Q: The target is a bacterial serine–glyoxylate aminotransferase, possibly just one domain of it, and the binder is a 64-residue minibinder.
Target sequence: MKEALILLKEEGLDQVFARHRQLAEATRKAVQGWNLEMNALHSHEFSDSLTAVRMPEGHDADQFRKVVLENFNVSLGNGLGKIQGKVFRIGHLGDFNAPMLLGTLGAIEMGLELAGVPFKPEGVRAAMDELVKD
Starting binder sequence: SRLENLSAAEAKIFKAVFAMYGIDPGEADFEKLSENSTRITARDIVVDAHLDDDNDVLIRVIEK

Here is the predicted structure of the unmutated complex.
């Protein structure tokens, strides 16, 4: 009985990790489609739960986060310490799912347009393409 | 092995990319692009990674 419960818990955790990895891969595909760069996070942060996106030179990330929040009611994470003002963070953990992620990515892409950030408008399509893979 | 001959910059880049994608260092190929920039190819991904002025690793996805 105890061994069967451990296996069931491990199977459920594997499914959660697989979902988070798919969402993380779709998020990274969106960043690719925007022609932006990702900032590696410190070792105490999980790469399958957060993606930090580096703002192009001349664009403040906290100002960008404000544009997205005020126009679309989407709250993005901020950079801390030496990357404060340089990145915004996209969370894809917990009960997050593909429609919720796409809504967040759409708000970011609209925000990139409104804030005049140099980007390619191919990010949301690229994320959708990743999410429909098996 | 090529992992034993890494510069400090390359080691930092590889650690960040491998952690981000969950890949085994033995599964990846590398091409040095410059002193602080490397192209990493593994399975179905290709990324360019470099160190910025503050030694943070920045990663650009090139292809799947």
């Amino acid at each position: 009985m105890k061994e069967a419960l451990i296996l069931l818990k491990e199977e459920g955790l594997d499914q959660v990790f697989a979902r988070h990895r798919q969402l993380a891969e779709a998020t990274r595909k969106a960043v690719q489609g925007w022609n932006l760069e990702m900032n590696a996070l410190h070792s105490h942060e999980f790469s399958d739960s957060l993606t930090a996106v580096r703002m192009p030179e001349g664009h403040d990330a906290d100002q960008f986060r404000k544009v997205v929040l005020e126009n679309f009611n989407v709250s993005l994470g901020n950079g801390l310490g030496k990357i404060q003002g340089k990145v915004f963070r996209i969370g894809h953990l917990g009960d997050f799912n593909a429609p919720m992620l796409l809504g967040t990515l759409g708000a970011i892409e609209m925000g990139l347009e409104l804030a005049g950030v140099p980007f390619k408008p191919e990010g949301v399509r690229a994320a959708m393409d990743e999410l429909v893979k098996d | 092995s090529r992992l034993e001959n890494l510069s400090a910059a390359e080691a930092k880049i590889f650690k960040a990319v491998f952690a981000m994608y969950g890949i085994d260092p033995g599964e990846a190929d590398f091409e040095k692009l410059s002193e602080n920039s490397t192209r990493i190819t593994a399975r179905d991904i290709v990324v360019d990674a470099h160190l910025d002025d503050d030694n943070d690793v920045l990663i650009r996805v090139i292809e799947k």
Every structure and every binding outcome discussed here is computed, not measured. The first mutation is D56P. Asp56 sits on the binder's fourth strand, where it forms salt bridges with the target's Arg54 and Lys82 and also lies against Lys82. What does D56P do to predicted affinity for the target?

A: It reduces it, by a large margin. The model no longer settles on a reliable way of docking the two chains, so there are no new contacts to describe. Proline carries no charge, so the likely cost is the loss of both salt bridges, perhaps along with strain in the strand. The starting design remains the incumbent.

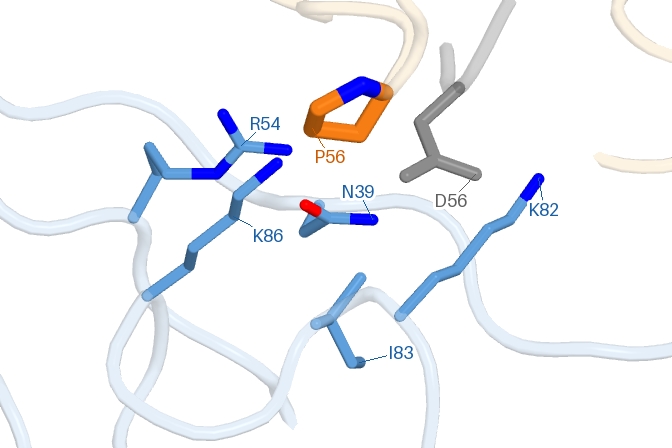
D56P laid onto the earlier design's pose, near target residues Asn39, Arg54, Lys82, Ile83 and Lys86, with the old side chain in gray, the new one in orange and the target's residues in blue. Throughout, dashed lines are the polar contacts of just the one model drawn; the text goes by what most predictions agree on, which may be fewer bonds.

Q: Next is Y21F, on the binder's first helix. Tyr21 rests against the target's Arg28, itself on a helix. Can you tell me whether Y21F improves or worsens predicted binding?

A: It worsens it, again by a lot, and no trustworthy docked arrangement comes out. Phenylalanine keeps the ring and loses only the hydroxyl, so that polar group may matter. The listed contact is only packing, though, and doesn't explain so large a drop. The incumbent stands.

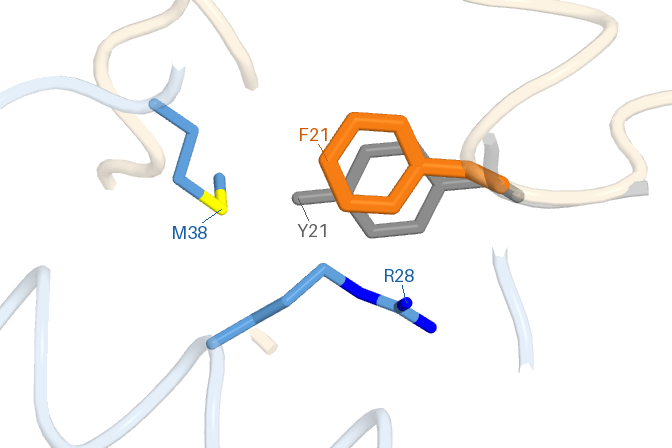
Y21F laid onto the earlier design's pose, near target residues Arg28 and Met38.

Q: Now a pair, Y21V/R60E. Tyr21 is the residue we just discussed. Arg60, on strand 4, packs on the target's Glu37 and forms a salt bridge with it, and it also hydrogen-bonds to Asn35, both side chain and backbone. Does the pair leave predicted binding unchanged?

A: No, predicted binding goes down, and far down. The interface can't be modelled with any confidence. A glutamate at 60 would put a negative charge where Arg60 met the negative Glu37, which probably hurts. Since Y21V came along with it, the blame can't be divided. Neither mutation is kept.

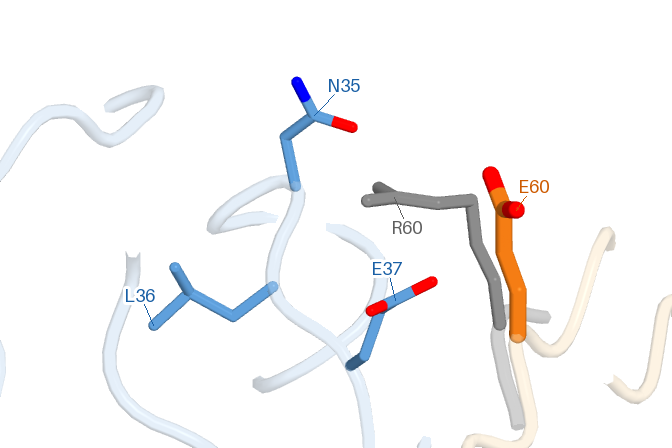
R60E laid onto the earlier design's pose, near target residues Asn35, Leu36 and Glu37.

Q: Another pair: Y21D/D56E. In the incumbent, Tyr21 still lies on the target's Arg28, and Asp56 still bridges to Arg54 and Lys82. Would you expect this to loosen the binder's hold on the target?

A: Yes, the predicted hold loosens greatly, with no dependable pose to inspect. That is not obvious from charge: both new residues are acidic and the nearby target residues are basic. The contacts don't explain the result, and the two changes can't be separated. The incumbent is unchanged.

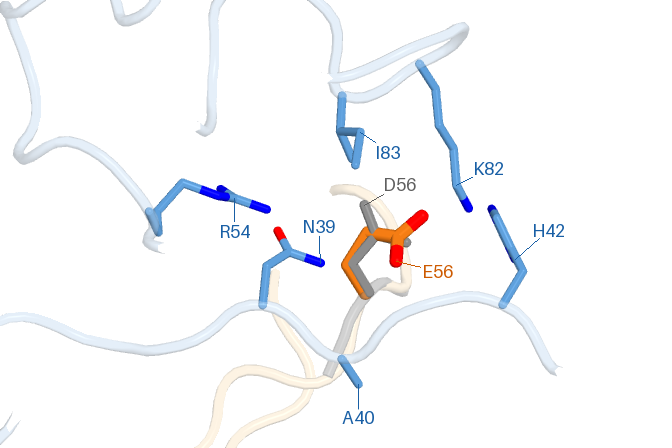
D56E laid onto the earlier design's pose, near target residues Asn39, Ala40, His42, Arg54, Lys82 and Ile83.

Q: Predict the outcome of R60L/K64Q on complex formation. Arg60 has its salt bridge to Glu37 and its hydrogen bonds to Asn35. Lys64, in the loop at the binder's end, lies against the target's Lys29 and sits near Lys133, another positive charge.

A: Complex formation is predicted to be strongly disfavoured; the model finds no arrangement it can stand behind. Leucine can neither pair with Glu37 nor hydrogen-bond to Asn35 through its side chain, which is a plausible cause. K64Q might contribute too, so this round alone doesn't settle it. The incumbent stays.

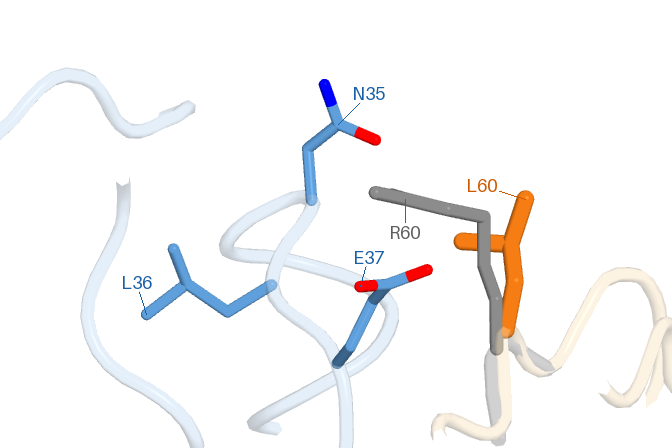
R60L laid onto the earlier design's pose, near target residues Asn35, Leu36 and Glu37.

Q: Then R60Y on its own, replacing the same arginine and its contacts with Glu37 and Asn35. Good idea or bad idea for predicted binding?

A: Bad idea; predicted binding drops sharply, and the docked pose is lost once more. This time nothing else changed, so the loss belongs to position 60. Tyrosine is large and can hydrogen-bond, but it has no positive charge to offer Glu37, and that is the likeliest shortfall. The incumbent keeps Arg60.

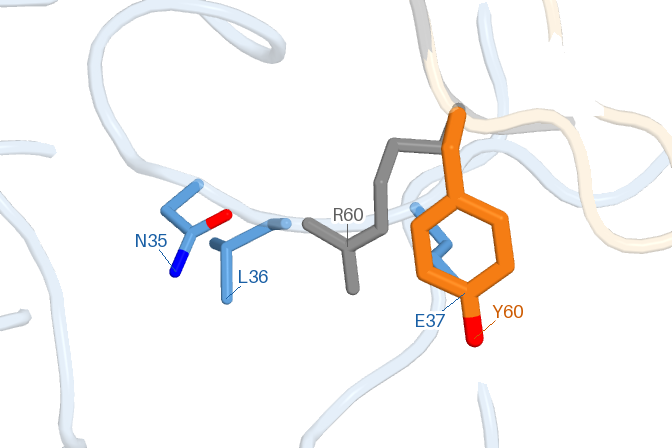
R60Y laid onto the earlier design's pose, near target residues Asn35, Leu36 and Glu37.

Q: Next, A19V/D54E. Ala19, on helix 1, hydrogen-bonds through its backbone to the target's Ser47. Asp54, in a loop, forms a salt bridge with Lys86. What does the pair do to predicted affinity?

A: It reduces it, clearly but less drastically than the earlier mutations, and here there is a pose to read. Glu54 keeps the salt bridge to Lys86 and adds a backbone hydrogen bond to Lys82. Val19, however, has lost the bond to Ser47 and makes only marginal contact there, while the binder's Ile59 no longer packs on the target's Met38. The bulkier side chain at 19 may be what disturbs the fit, though the pair leaves that open. The incumbent stands.

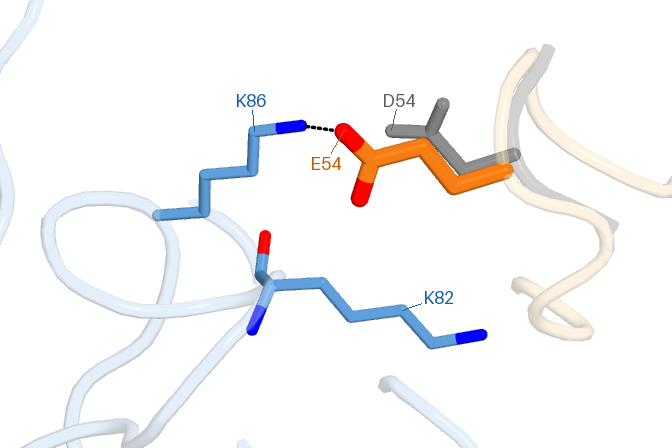
D54E near target residues Lys82 and Lys86.

Q: V57N is a single mutation on strand 4. Val57 pairs backbone to backbone with the target's Ala40, and its side chain packs there too. Can you tell me whether V57N improves or worsens predicted binding?

A: It worsens it, by a large margin, leaving no pose worth interpreting. Asparagine also has a backbone that could pair, so the probable difference is the side chain: a polar amide in place of a nonpolar group against Ala40. Val57 stays in the incumbent.

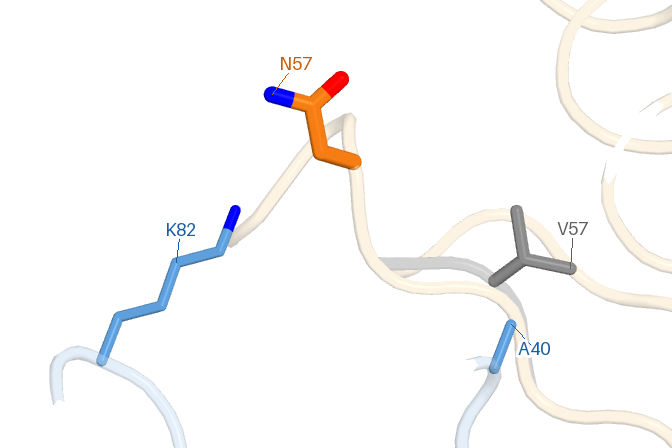
V57N laid onto the earlier design's pose, near target residues Ala40 and Lys82.

Q: Does A19K/K64I leave predicted binding unchanged? Ala19 holds Ser47 through its backbone, and Lys64 lies along Lys29 with Lys133 nearby.

A: No, predicted binding goes down, and severely, with the binder's placement left uncertain. Lysine at 19 is long and charged where alanine is small, and isoleucine at 64 is greasy among lysines. Either could be at fault, and this round can't say which. The incumbent carries on.

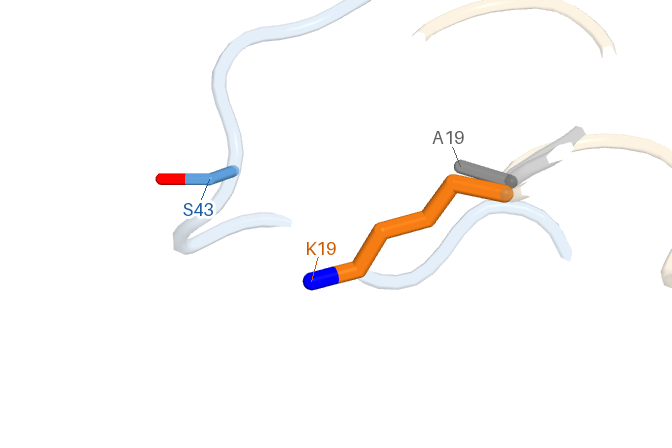
A19K laid onto the earlier design's pose, near target residue Ser43.

Q: So take K64I alone, with the same lysine neighbours, Lys29 and Lys133. Would you expect it to loosen the binder's hold on the target?

A: Yes, the predicted hold loosens greatly, and the docking is again unresolved. K64I is therefore enough by itself to cause a large loss, while A19K remains untested alone. A nonpolar side chain probably sits poorly among charged lysines, but Lys64's modest contacts don't account for a drop this size. The incumbent is unchanged.

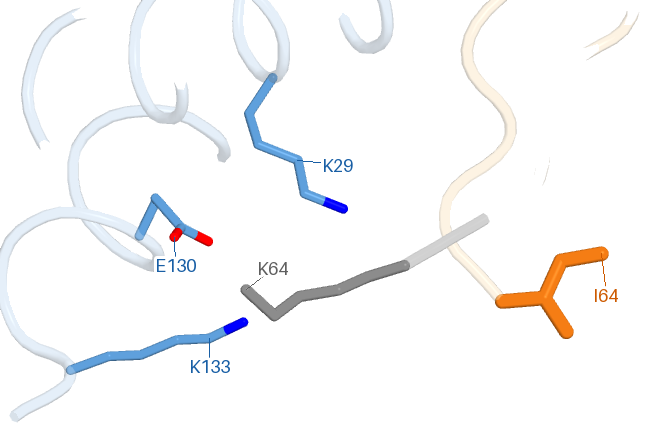
K64I laid onto the earlier design's pose, near target residues Lys29, Glu130 and Lys133.

Q: Predict the outcome of K64E on complex formation. It swaps the positive charge at that same loop position for a negative one.

A: It is predicted to leave complex formation about where it was. Glu64 makes no lasting contact with the target, not even with the lysines that might have attracted it. So Lys64's contact with Lys29 seems dispensable, and a charged side chain appears to be tolerated here where isoleucine is not. With no gain, the incumbent keeps Lys64.

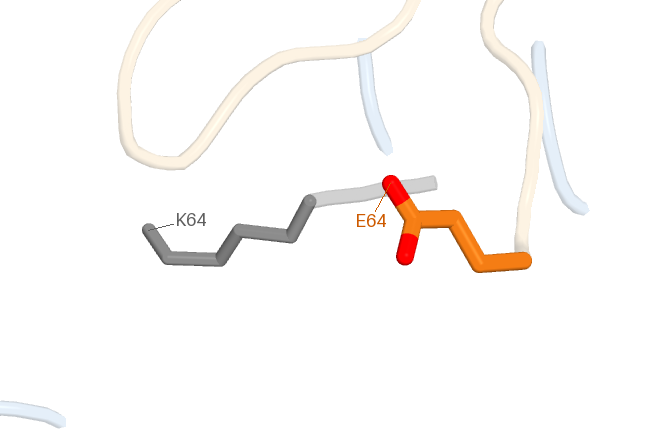
K64E, with the old binder laid onto the new pose and no target residue close enough to be drawn.

Q: Now D52S/I59V. Asp52, on strand 3, forms a salt bridge with the target's Arg54. Ile59, on strand 4, pairs backbone to backbone with Met38 and packs on it. Good idea or bad idea for predicted binding?

A: Bad idea; predicted binding falls, though not as far as when the pose is lost. Ser52 hardly reaches Arg54, and the smaller Val59 keeps the backbone pairing but not the packing on Met38. Elsewhere, Asp54 picks up a salt bridge with Arg54 and Met20 packs on Ala40. Those gains evidently don't compensate for the lost charge pair and nonpolar contact, whose shares can't be separated. The incumbent stands.

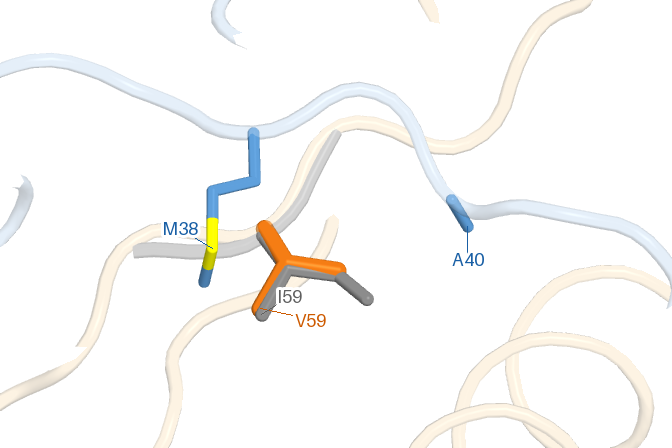
I59V near target residues Met38 and Ala40.

Q: V61P comes next, on strand 4. Val61 packs on the target's Gln32, which is on a helix. What does it do to predicted affinity?

A: It raises it, by a clear step. Pro61 packs on Val31 and Met38 as well as Gln32, so a broader nonpolar contact is the likely benefit. Lys64 also moves out of the neighbourhood of Lys133, easing a like-charge contact. The design with V61P becomes the incumbent.

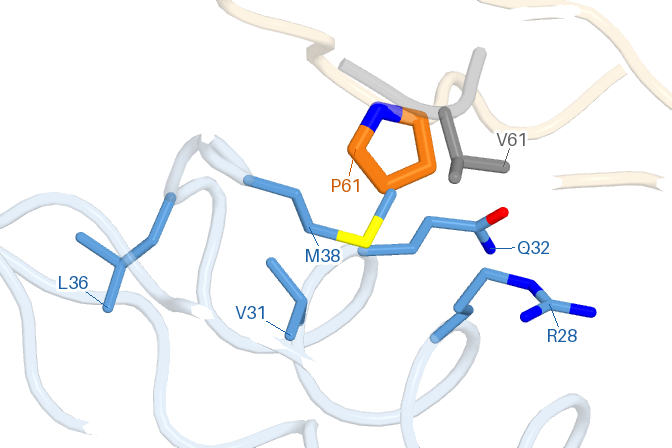
V61P near target residues Arg28, Val31, Gln32, Leu36 and Met38.

Q: From that new incumbent, consider P61E/E63I. Pro61 covers Val31, Gln32 and Met38, while Glu63, in the end loop, only grazes Gln32. Can you tell me whether the pair improves or worsens predicted binding?

A: Neither; it looks neutral. Glu61 forms salt bridges with the target's Arg28 and Lys29 and packs on Arg28 and Gln32, while Ile63 now packs on Gln32. The new charge pairs probably make up for the nonpolar contact lost with proline. The incumbent keeps Pro61 and Glu63.

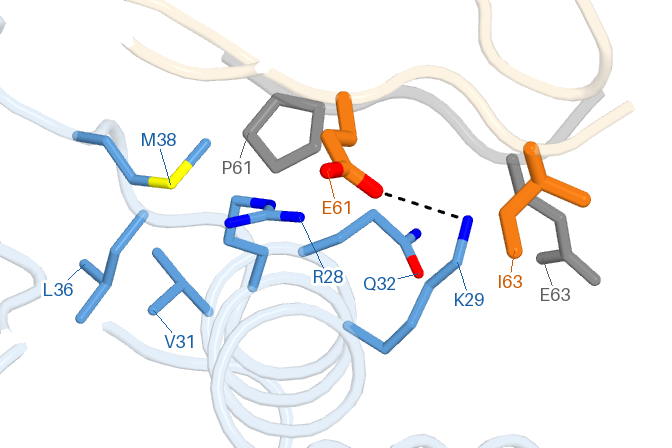
P61E/E63I near target residues Arg28, Lys29, Val31, Gln32, Leu36 and Met38.

Q: Does L3F/I62L leave predicted binding unchanged? Leu3, in a loop, has no stable contact with the target, and Ile62 makes only slight contact with Gln32.

A: No, predicted binding goes up, by a clear step. Yet Phe3 still has no stable target contact, and Leu62 touches Gln32 as lightly as before. The contacts don't explain the gain, and nothing shows which mutation matters. Both are carried forward, joining V61P in the new incumbent.

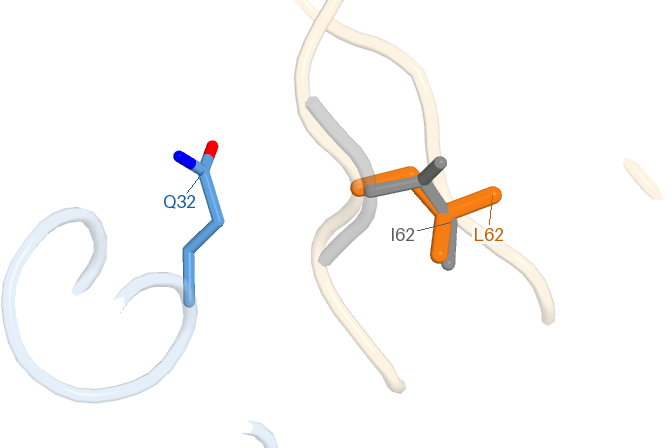
I62L near target residue Gln32.

Q: Then D56M/E63S. In this incumbent, Asp56 bridges to Arg54 only, and Glu63 still just brushes Gln32. Would you expect the pair to loosen the binder's hold on the target?

A: No, the predicted hold is essentially unchanged. Met56 gives up the salt bridge and packs on the target's Ile83 instead, while Ser63 contacts Gln32 as weakly as glutamate did. A nonpolar contact seems to stand in for the charge pair. The incumbent retains Asp56 and Glu63.

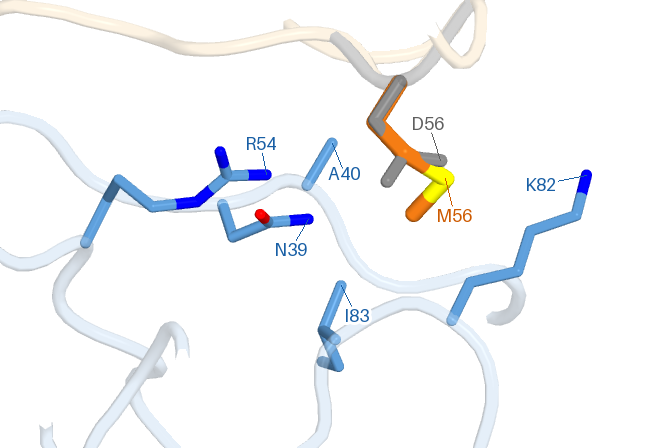
D56M near target residues Asn39, Ala40, Arg54, Lys82 and Ile83.

Q: Predict the outcome of L58V on complex formation. Leu58, on strand 4, packs on the target's Glu37, Asn39 and Arg54.

A: It is predicted to leave complex formation more or less unaffected. Val58 still packs on Glu37 and Arg54 but gives up Asn39, as expected of a shorter side chain. Asp56 also loses its salt bridge with Arg54, and Asp44 ends up near the like-charged Glu130, yet the overall prediction barely moves. The incumbent keeps Leu58.

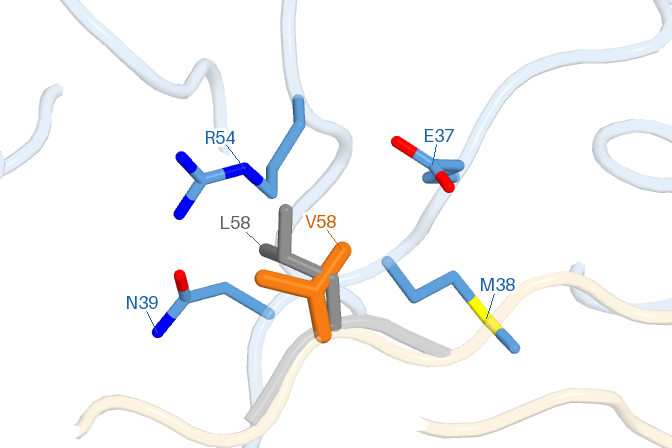
L58V near target residues Glu37, Met38, Asn39 and Arg54.

Q: What about P61V, which puts valine back at 61 in place of the proline that covers Val31, Gln32 and Met38? Good idea or bad idea for predicted binding?

A: Bad idea; predicted binding drops heavily and the pose falls apart. Losing proline's broader contact fits the direction. It doesn't explain the size, because the starting design had Val61 and still gave a readable interface. Pro61 stays in the incumbent.

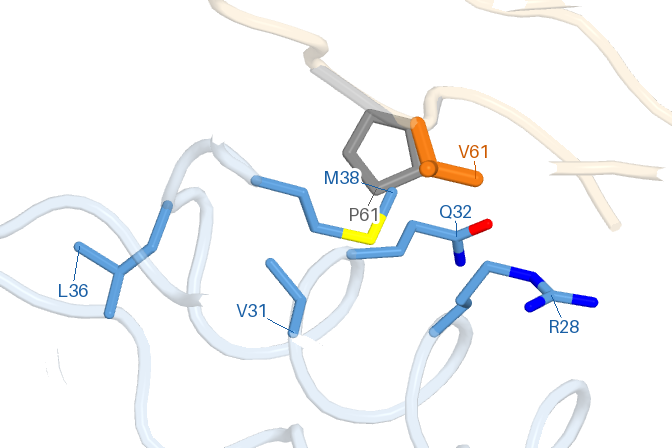
P61V laid onto the earlier design's pose, near target residues Arg28, Val31, Gln32, Leu36 and Met38.

Q: And H50F/R60L? His50, on strand 3, makes only faint contact with Glu37, while Arg60 still has its salt bridge to Glu37 and its hydrogen bonds to Asn35. What does the pair do to predicted affinity?

A: It reduces it drastically, with no believable pose. As before, leucine at 60 can't replace arginine's charge, which probably weighs heavily, though H50F may add to the damage. The incumbent holds.

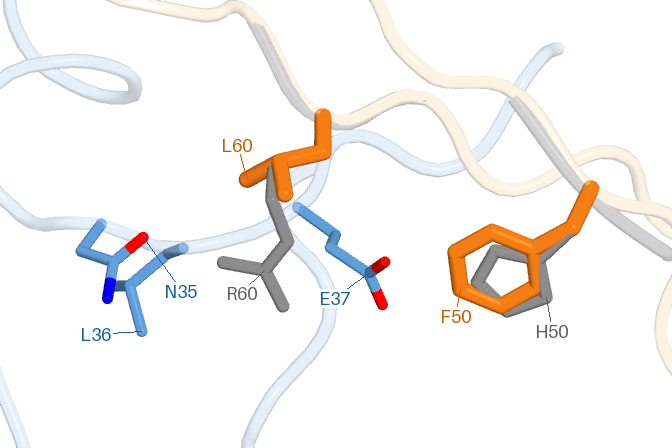
R60L/H50F laid onto the earlier design's pose, near target residues Asn35, Leu36 and Glu37.

Q: Which design is best overall, then?

A: The one carrying L3F, V61P and I62L, which is predicted to bind far better than the starting design.
Final binder sequence: SRFENLSAAEAKIFKAVFAMYGIDPGEADFEKLSENSTRITARDIVVDAHLDDDNDVLIRPLEK

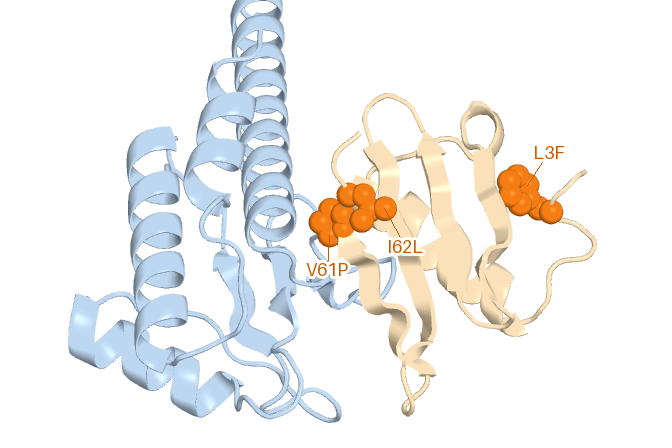
The whole final complex, with the target in pale blue, the binder in pale orange and the side chains that differ from the start as orange spheres.

Q: What does this target want from a binder?

A: The predictions favor a binder strand laid along the target's 37–40 stretch, with a few side chains chosen carefully. Position 60 is the most demanding: it wants arginine, to meet Glu37 and Asn35. Tyrosine alone fails there, and glutamate and leucine fail in pairs. Position 57 wants a nonpolar residue such as valine against Ala40, not asparagine. Position 61 does best with proline over Val31, Gln32 and Met38; glutamate, tested alongside E63I, comes out level.

On the helix, keep Tyr21 by Arg28, since even phenylalanine is predicted to cost a great deal, for reasons the contacts don't show. Keep Ala19 small beside Ser47, a more tentative lesson because its replacements were only tried in pairs. The same doubt covers Asp52, which pairs with Arg54, and Ile59, which packs on Met38: changing both together hurts.

Other positions are more forgiving. Position 58 accepts leucine or valine. Position 56 accepts aspartate or, alongside E63S, methionine, but not proline. Position 64 tolerates lysine or glutamate, but not isoleucine. At 54, an acidic residue can reach Lys86, though glutamate was only tried with A19V. Finally, L3F/I62L helps as a pair without any visible new contact, so it is worth keeping but not worth turning into a rule.